A nanobody against a Bacteroidota cupin domain-containing protein

The target, a cupin domain-containing protein from Bacteroidota: MRNLILTIGLFTTLMSGTAYAQQSGVTRTDLQRHTIEAAGYETIQARIDLEPGTSVGMHSHPGEEVIYVLEGIFEYQLEGEDPVILKAGEVLFVPAGKNHSAKNIGAVKASELATYIVRKDKPLLLFKK

The starting nanobody: QVQLVESGGGSVQAGGSLRLSCAASGVTKRISIMGWFRQAPGKQREFVAAILSKPDSTYYADSVKGRFTITRDNAKNTMYLQMDSLKPEDTAVYYCNAQTRNVTLRPEQYWGQGTQVTVSS

The predicted pose of the binder on its target:
């Protein structure tokens, strides 16, 4: 009698393709992604939700990021610049490759709409260190 | 151009109180947010408290909630930080921050020169 062991365990690691949505207190919801006329670039839109007191650590993107704060209040830190506080309805431009972080400084969930203009086939997030 | 002048810093024993003031001058646009940040030696400047131009909207860092109270006198463009139950870890240079809103891509920010707060045990 032969023991037949089905090893499907390697398949479950593919479920982590949304790994950055797994950060504690940080949820990324992909909204749209489109190739654009600029060769080798795409535009991506996502909603990022932060629970109170949570942050996204210093990171960069392979292109520009345009931020619109949907709700709540954030502290944004661009590397080498002073921090800025942005409330709902306010905007921030992040230059290509600029390291930056975001923190929910409020007592309720905060959300931003992020629009990226980035190189295709590069990781969207490159965390510092 | 907006200029910010802090006052009220000093030395106090743990458990004591201090009241910081920040007066804004040269204001040609409405200041939409005022706040306090602090920086201890060798550390990054960190958020302490903020108040929107409407006084009912205040925000605090977790480390100061329940001990610090931010208020604003919009007519005088002056902000206050009442600091109670002070701890040695509150020792830092405290910076006043003001932000104006316009049509630019990000708010225009103004900073004071800082005022030292020292809390001894």
């Amino acid at each position: 009698m032969r023991n037949l062991i089905l090893t499907i365990g390697l398949f479950t690691t593919l479920m982590s393709g949304t790994a950055y949505a797994q950060q504690s207190g940080v949820t990324r919801t992909d909204l749209q992604r489109h190739t654009i006329e600029a060769a080798g670039y795409e535009t991506i839109q996502a909603r990022i939700d932060l629970e109170p007191g949570t942050s996204v650590g210093m990171h960069s993107h392979p292109g520009e990021e345009v931020i619109y704060v949907l709700e709540g209040i954030f502290e944004y830190q661009l590397e080498g610049e002073d921090p800025v506080i942005l409330k709902a309805g306010e905007v921030l431009f992040v230059p290509a490759g600029k390291n930056h972080s975001a923190k929910n400084i409020g007592a309720v969930k905060a959300s931003e709409l992020a629009t990226y203009i980035v190189r295709k086939d590069k990781p969207l997030l490159l965390f510092k260190k | 151009q907006v200029q910010l002048v802090e006052s009220g810093g000093g030395s106090v024993q743990a458990g004591g109180s201090l009241r910081l003031s920040c007066a804004a001058s040269g204001v040609t646009k409405r200041i939409s947010i005022m706040g306090w940040f602090r920086q201890a030696p060798g550390k990054q400047r960190e958020f302490v408290a903020a108040i929107l131009s409407k006084p009912d909207s205040t925000y605090y860092a977790d480390s100061v909630k329940g001990r610090f109270t931010i208020t604003r006198d919009n007519a005088k463009n002056t902000m206050y930080l009442q600091m109670d139950s002070l701890k040695p870890e509150d020792t830092a240079v405290y910076y006043c921050n003001a932000q104006t809103r316009n049509v630019t891509l990000r708010p225009e920010q103004y900073w004071g020169q800082g005022t030292q707060v020292t809390v001894s045990s």

The site lies mostly on the target's strands, where hydrophobic Val84, Ile85 and Leu86 run between charged Asp82, Lys87 and Glu90. The nanobody meets it with its three CDR loops and several framework residues. Numbering is sequential along each chain, not an antibody scheme. All structures and binding changes here are computed, not measured. Each step makes replacements in the baseline, the best nanobody so far.

The first step puts aspartate in place of Tyr59, a CDR2 residue resting on target Ile73. Predicted affinity is far lower. The model cannot place this variant reliably, but a short, charged side chain probably suits that hydrophobic neighbor poorly.

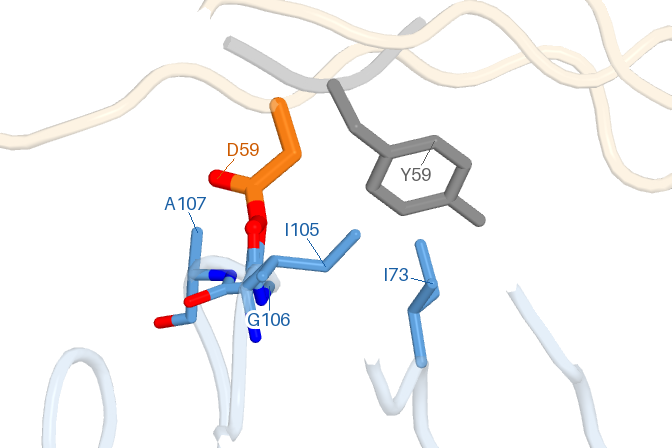
Aspartate (orange, new) in place of Tyr59 (gray, old), with target Ile73, Ile105, Gly106 and Ala107 in blue. Here and below, any dashes link polar atoms that lie close in one sampled model; the description keeps to bonds found in a majority of the models.

Next comes phenylalanine in place of the same Tyr59. Predicted affinity is essentially unchanged, and tyrosine stays. The new ring touches target Ile73 and Gly106, suggesting that the hydroxyl contributes little.

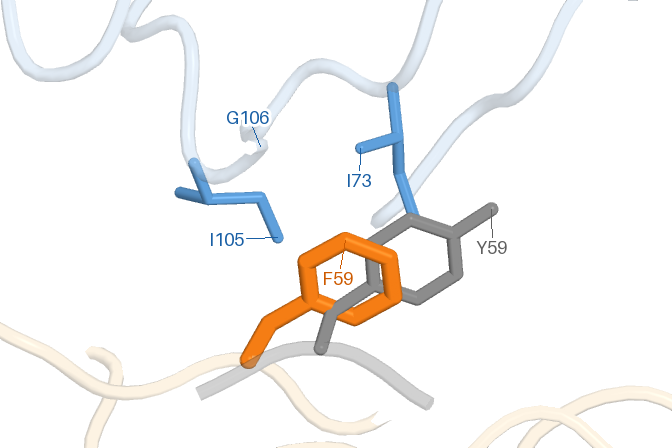
Phenylalanine in place of Tyr59, with target Ile73, Ile105 and Gly106.

In CDR3, serine goes in place of Leu105, which grazes target Val91 and Leu92. The variant is about as likely to bind, by the model, and leucine stays. Serine makes no lasting contact, but there seems to be little to lose.

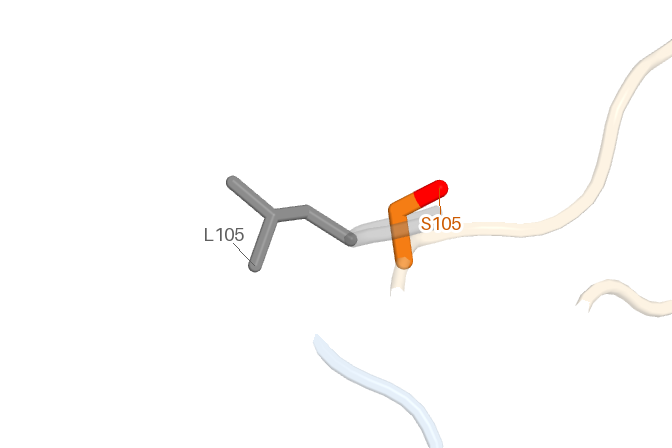
Serine in place of Leu105, with the old binder overlaid on the new pose.

Lysine goes in place of Gln109, a CDR3 residue that hydrogen-bonds to the backbone of target Pro83 and lies against Val84. This is expected to reduce affinity. No dependable pose emerges, though lysine may be a poor substitute for the amide in that bond.

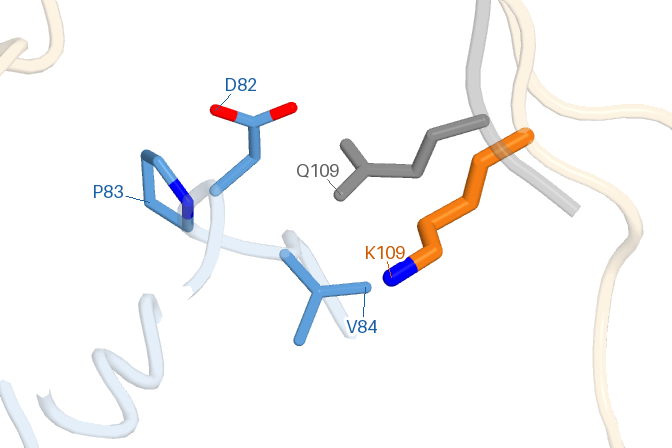
Lysine in place of Gln109, with target Asp82, Pro83 and Val84.

The next step puts tryptophan in place of Arg101 in CDR3. The arginine hydrogen-bonds to the backbone of target Ile85 and lies against Glu90, forming a salt bridge. The variant is far less likely to bind, by the model. Its pose is uncertain, but a bulky neutral ring cannot supply that charge pair.

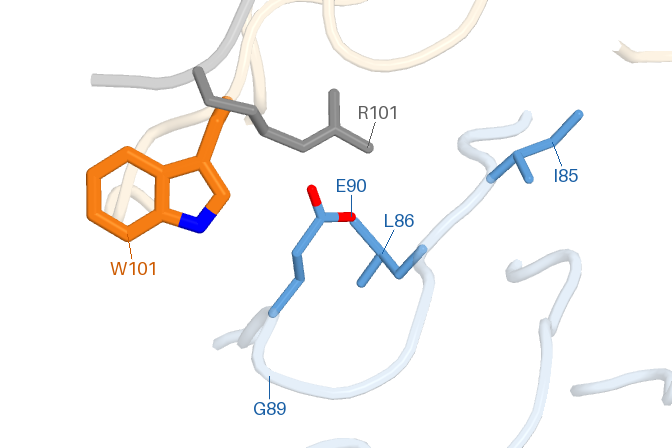
Tryptophan in place of Arg101, with target Ile85, Leu86, Gly89 and Glu90.

Histidine in place of Arg106 alters a CDR3 residue that forms a salt bridge with target Glu81. Predicted affinity holds level, and arginine stays. Histidine finds no regular partner, so this bridge appears dispensable.

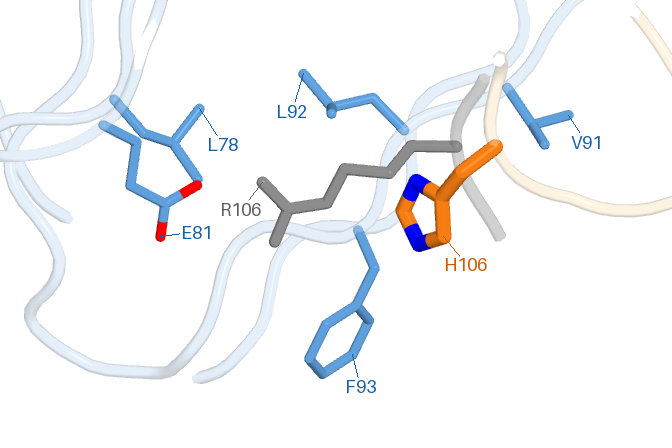
Histidine in place of Arg106, with target Glu81, Val91 and Leu92 among its neighbors.

Methionine then goes in place of Arg101, the partner of target Ile85 and Glu90. Predicted affinity is lower. There is no reliable pose to inspect, but since a flexible chain and a ring both fall short, arginine's charge and hydrogen bonding probably matter.

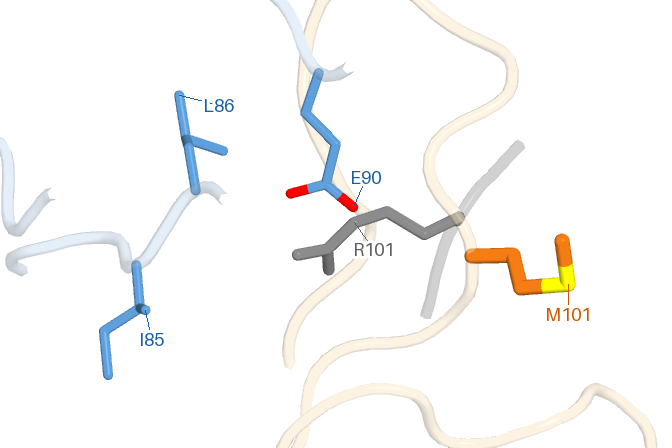
Methionine in place of Arg101, with target Ile85, Leu86 and Glu90.

Serine goes in place of Val103, a CDR3 residue with no persistent target contact. This is expected to enhance affinity, and the variant becomes the baseline. Serine makes no persistent contact either, and binder Arg101 loses its packing against target Glu90, so the contacts do not explain the gain.

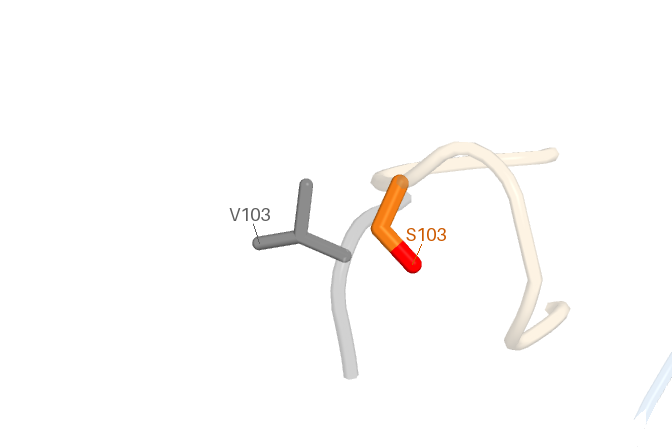
Serine in place of Val103, with no target residue near enough to draw.

Leucine in place of Gln109 revisits the contact with the target's Pro83 backbone and Val84. The variant is less likely to bind, by the model. Leucine still touches Val84 but cannot make the hydrogen bond. Together with the lysine result, this suggests that the amide matters.

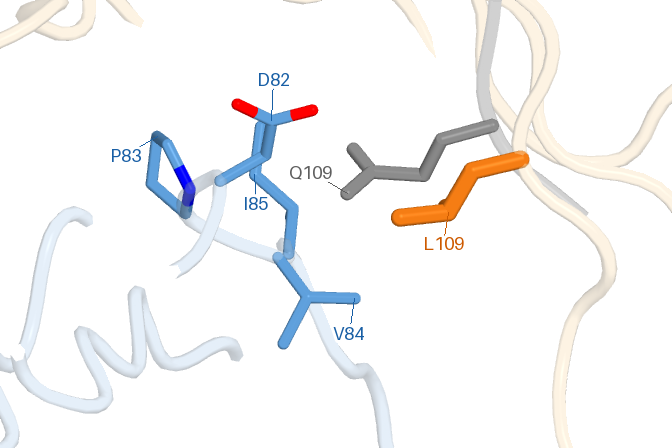
Leucine in place of Gln109, with target Asp82 through Ile85.

In CDR1, histidine goes in place of Ile33, which sits against target Ile85. Predicted affinity is lower. Histidine keeps that contact and adds a hydrogen bond to the Ile85 backbone, but binder Arg101 loses its bridge to target Glu90, and binder Leu105 leaves target Val91. Those losses may outweigh the new bond.

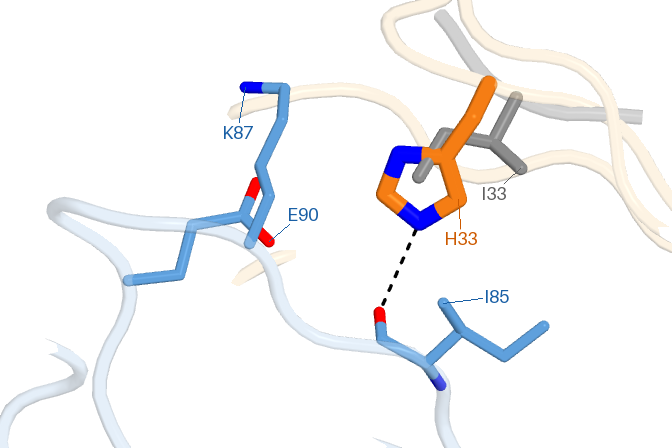
Histidine in place of Ile33, with target Ile85, Lys87 and Glu90.

Methionine goes in place of Tyr59, which now touches target Ile73 and Gly106. The variant is more likely to bind, by the model, and is carried forward. Methionine keeps both contacts and reaches target Ile105, while binder Arg101 gains a hydrogen bond to the target's Ile85 backbone and packing against Glu90. A flexible nonpolar chain may fit this patch better than either ring or aspartate.

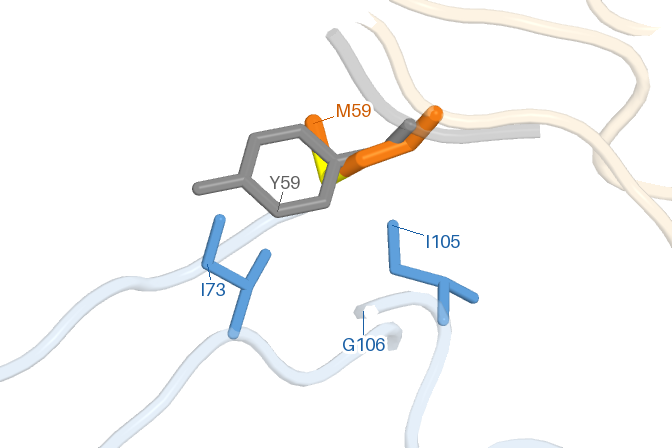
Methionine in place of Tyr59, with target Ile73, Ile105 and Gly106.

The next step combines alanine in place of Leu52, in CDR2, with glutamate in place of Arg106. In this baseline the leucine touches target Ile73, and the arginine lies against target Leu86 and Leu92. The pair is expected to reduce affinity sharply. Neither new residue holds a contact, and binder Met59 and Arg101 lose some of theirs. Lost packing is a plausible cause, but the two effects cannot be separated.

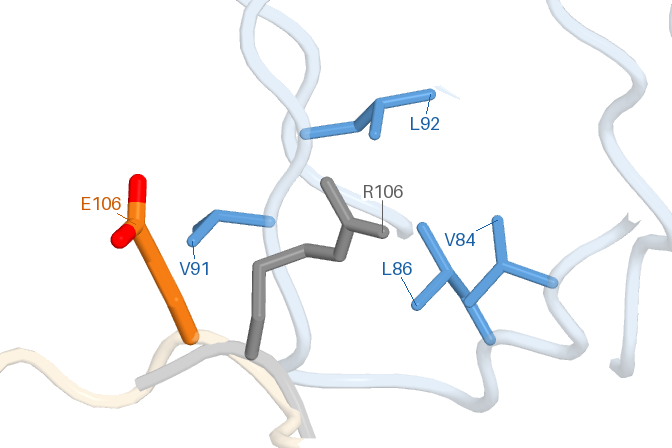
Glutamate in place of Arg106, with target Val84, Leu86, Val91 and Leu92.

Asparagine goes in place of Gln99, a CDR3 residue that only brushes target Val84 and Ile85. Predicted affinity is lower. The shorter amide hydrogen-bonds to the Ile85 backbone, while binder Arg101 loses its own bond there, perhaps a poor trade.

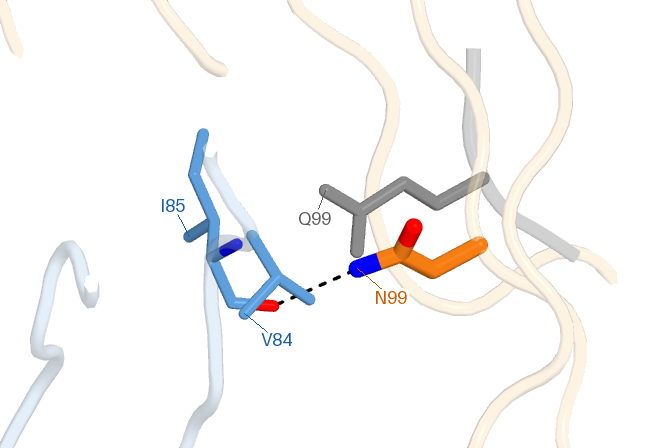
Asparagine in place of Gln99, with target Val84 and Ile85.

Aspartate in place of Ser32, in CDR1, comes with tryptophan in place of Ser53, in CDR2. Neither serine consistently touches the target. Predicted affinity is higher, and both replacements join the baseline. Asp32 forms a salt bridge with target Lys87, while Trp53 has no stable contact. Binder Ile33 also reaches Lys87, and binder Leu105 gains packing and a backbone-to-backbone hydrogen bond with target Val91. Charge pairing is a reasonable explanation, but neither replacement is tested alone.

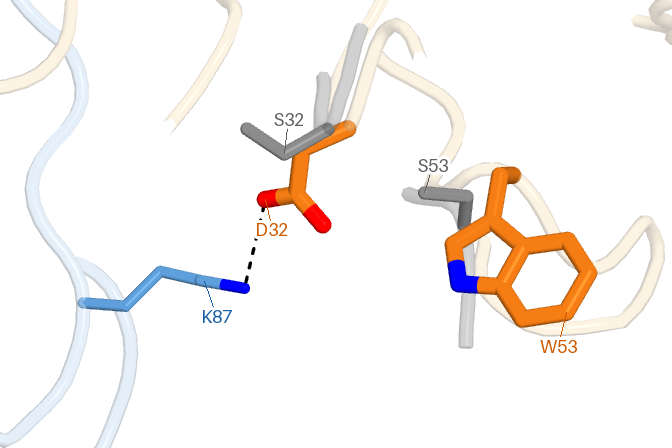
Aspartate in place of Ser32 and tryptophan in place of Ser53, with target Lys87.

Leucine in place of Ile33 is paired with glycine in place of Leu105. The isoleucine touches target Ile85 and Lys87, and Leu105 both packs against and bonds to target Val91. The variant is less likely to bind, by the model. Leu33 touches only Ile85, Gly105 keeps only the backbone bond, and binder Arg101 loses its bond to Ile85. Looser packing at either position could be responsible.

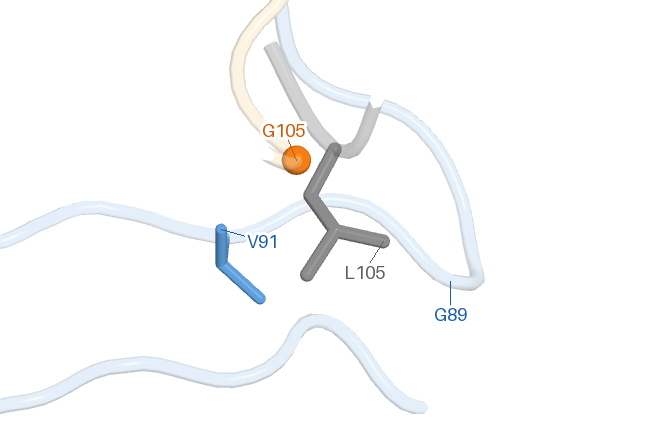
Glycine in place of Leu105, with target Gly89 and Val91.

Asparagine in place of Gln99 returns on the current baseline, where glutamine rests on target Ile85 and hydrogen-bonds to its backbone. Again the replacement is expected to reduce affinity. Asparagine now hardly reaches Ile85, and binder Arg101 once more loses its bond there. Glutamine's extra length may help keep that arginine positioned.

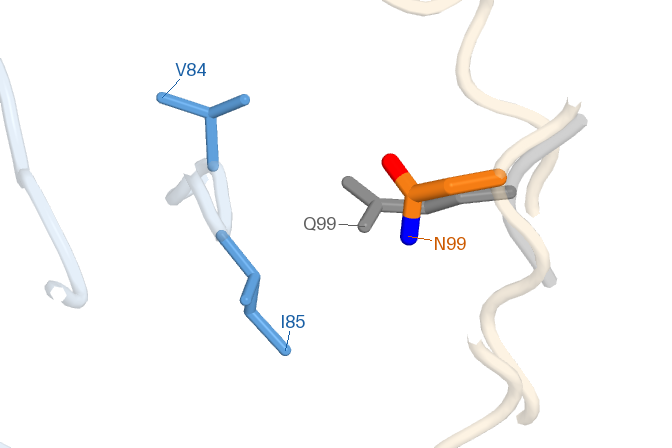
Asparagine in place of Gln99, beside target Val84 and Ile85.

The best design carries Asp32, Trp53, Met59 and Ser103. Its predicted affinity is far higher than the starting nanobody's, though the model is only moderately confident of the interface.

Its sequence: QVQLVESGGGSVQAGGSLRLSCAASGVTKRIDIMGWFRQAPGKQREFVAAILWKPDSTMYADSVKGRFTITRDNAKNTMYLQMDSLKPEDTAVYYCNAQTRNSTLRPEQYWGQGTQVTVSS

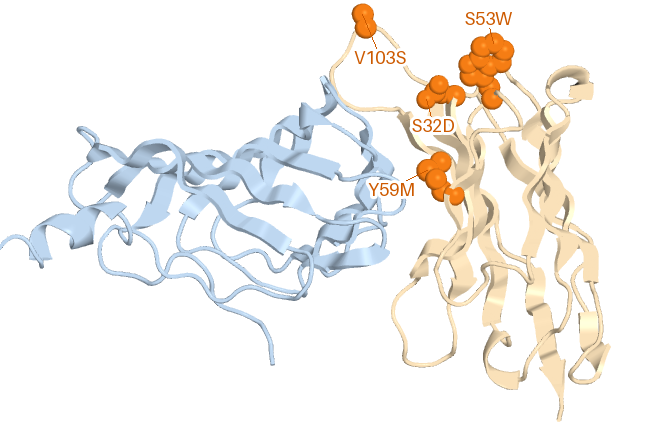
The final complex, with the target pale blue, the binder pale orange and the changed side chains as orange spheres.

The predictions favor a binder that covers the target's strand around Ile85 with nonpolar side chains and hydrogen-bonds to the backbone there. Binder Ile33, Phe37, Phe47 and Pro107 provide the cover, while Arg45 and Trp111 engage target Asp82, though of these only Ile33 is tested. Binder Gln99, Arg101 and Gln109 supply the bonds to the backbone, with Arg101 also pairing with target Glu90.

Around that core, the model prefers a flexible, nonpolar methionine at binder position 59, serine at 103, and aspartate at 32, facing target Lys87, together with tryptophan at 53. It disfavors aspartate at 59, histidine at 33, a shorter amide at 99, nonpolar residues at 101, and lysine or leucine at 109. It also disfavors the paired replacements that strip packing from 52 and 106, or from 33 and 105.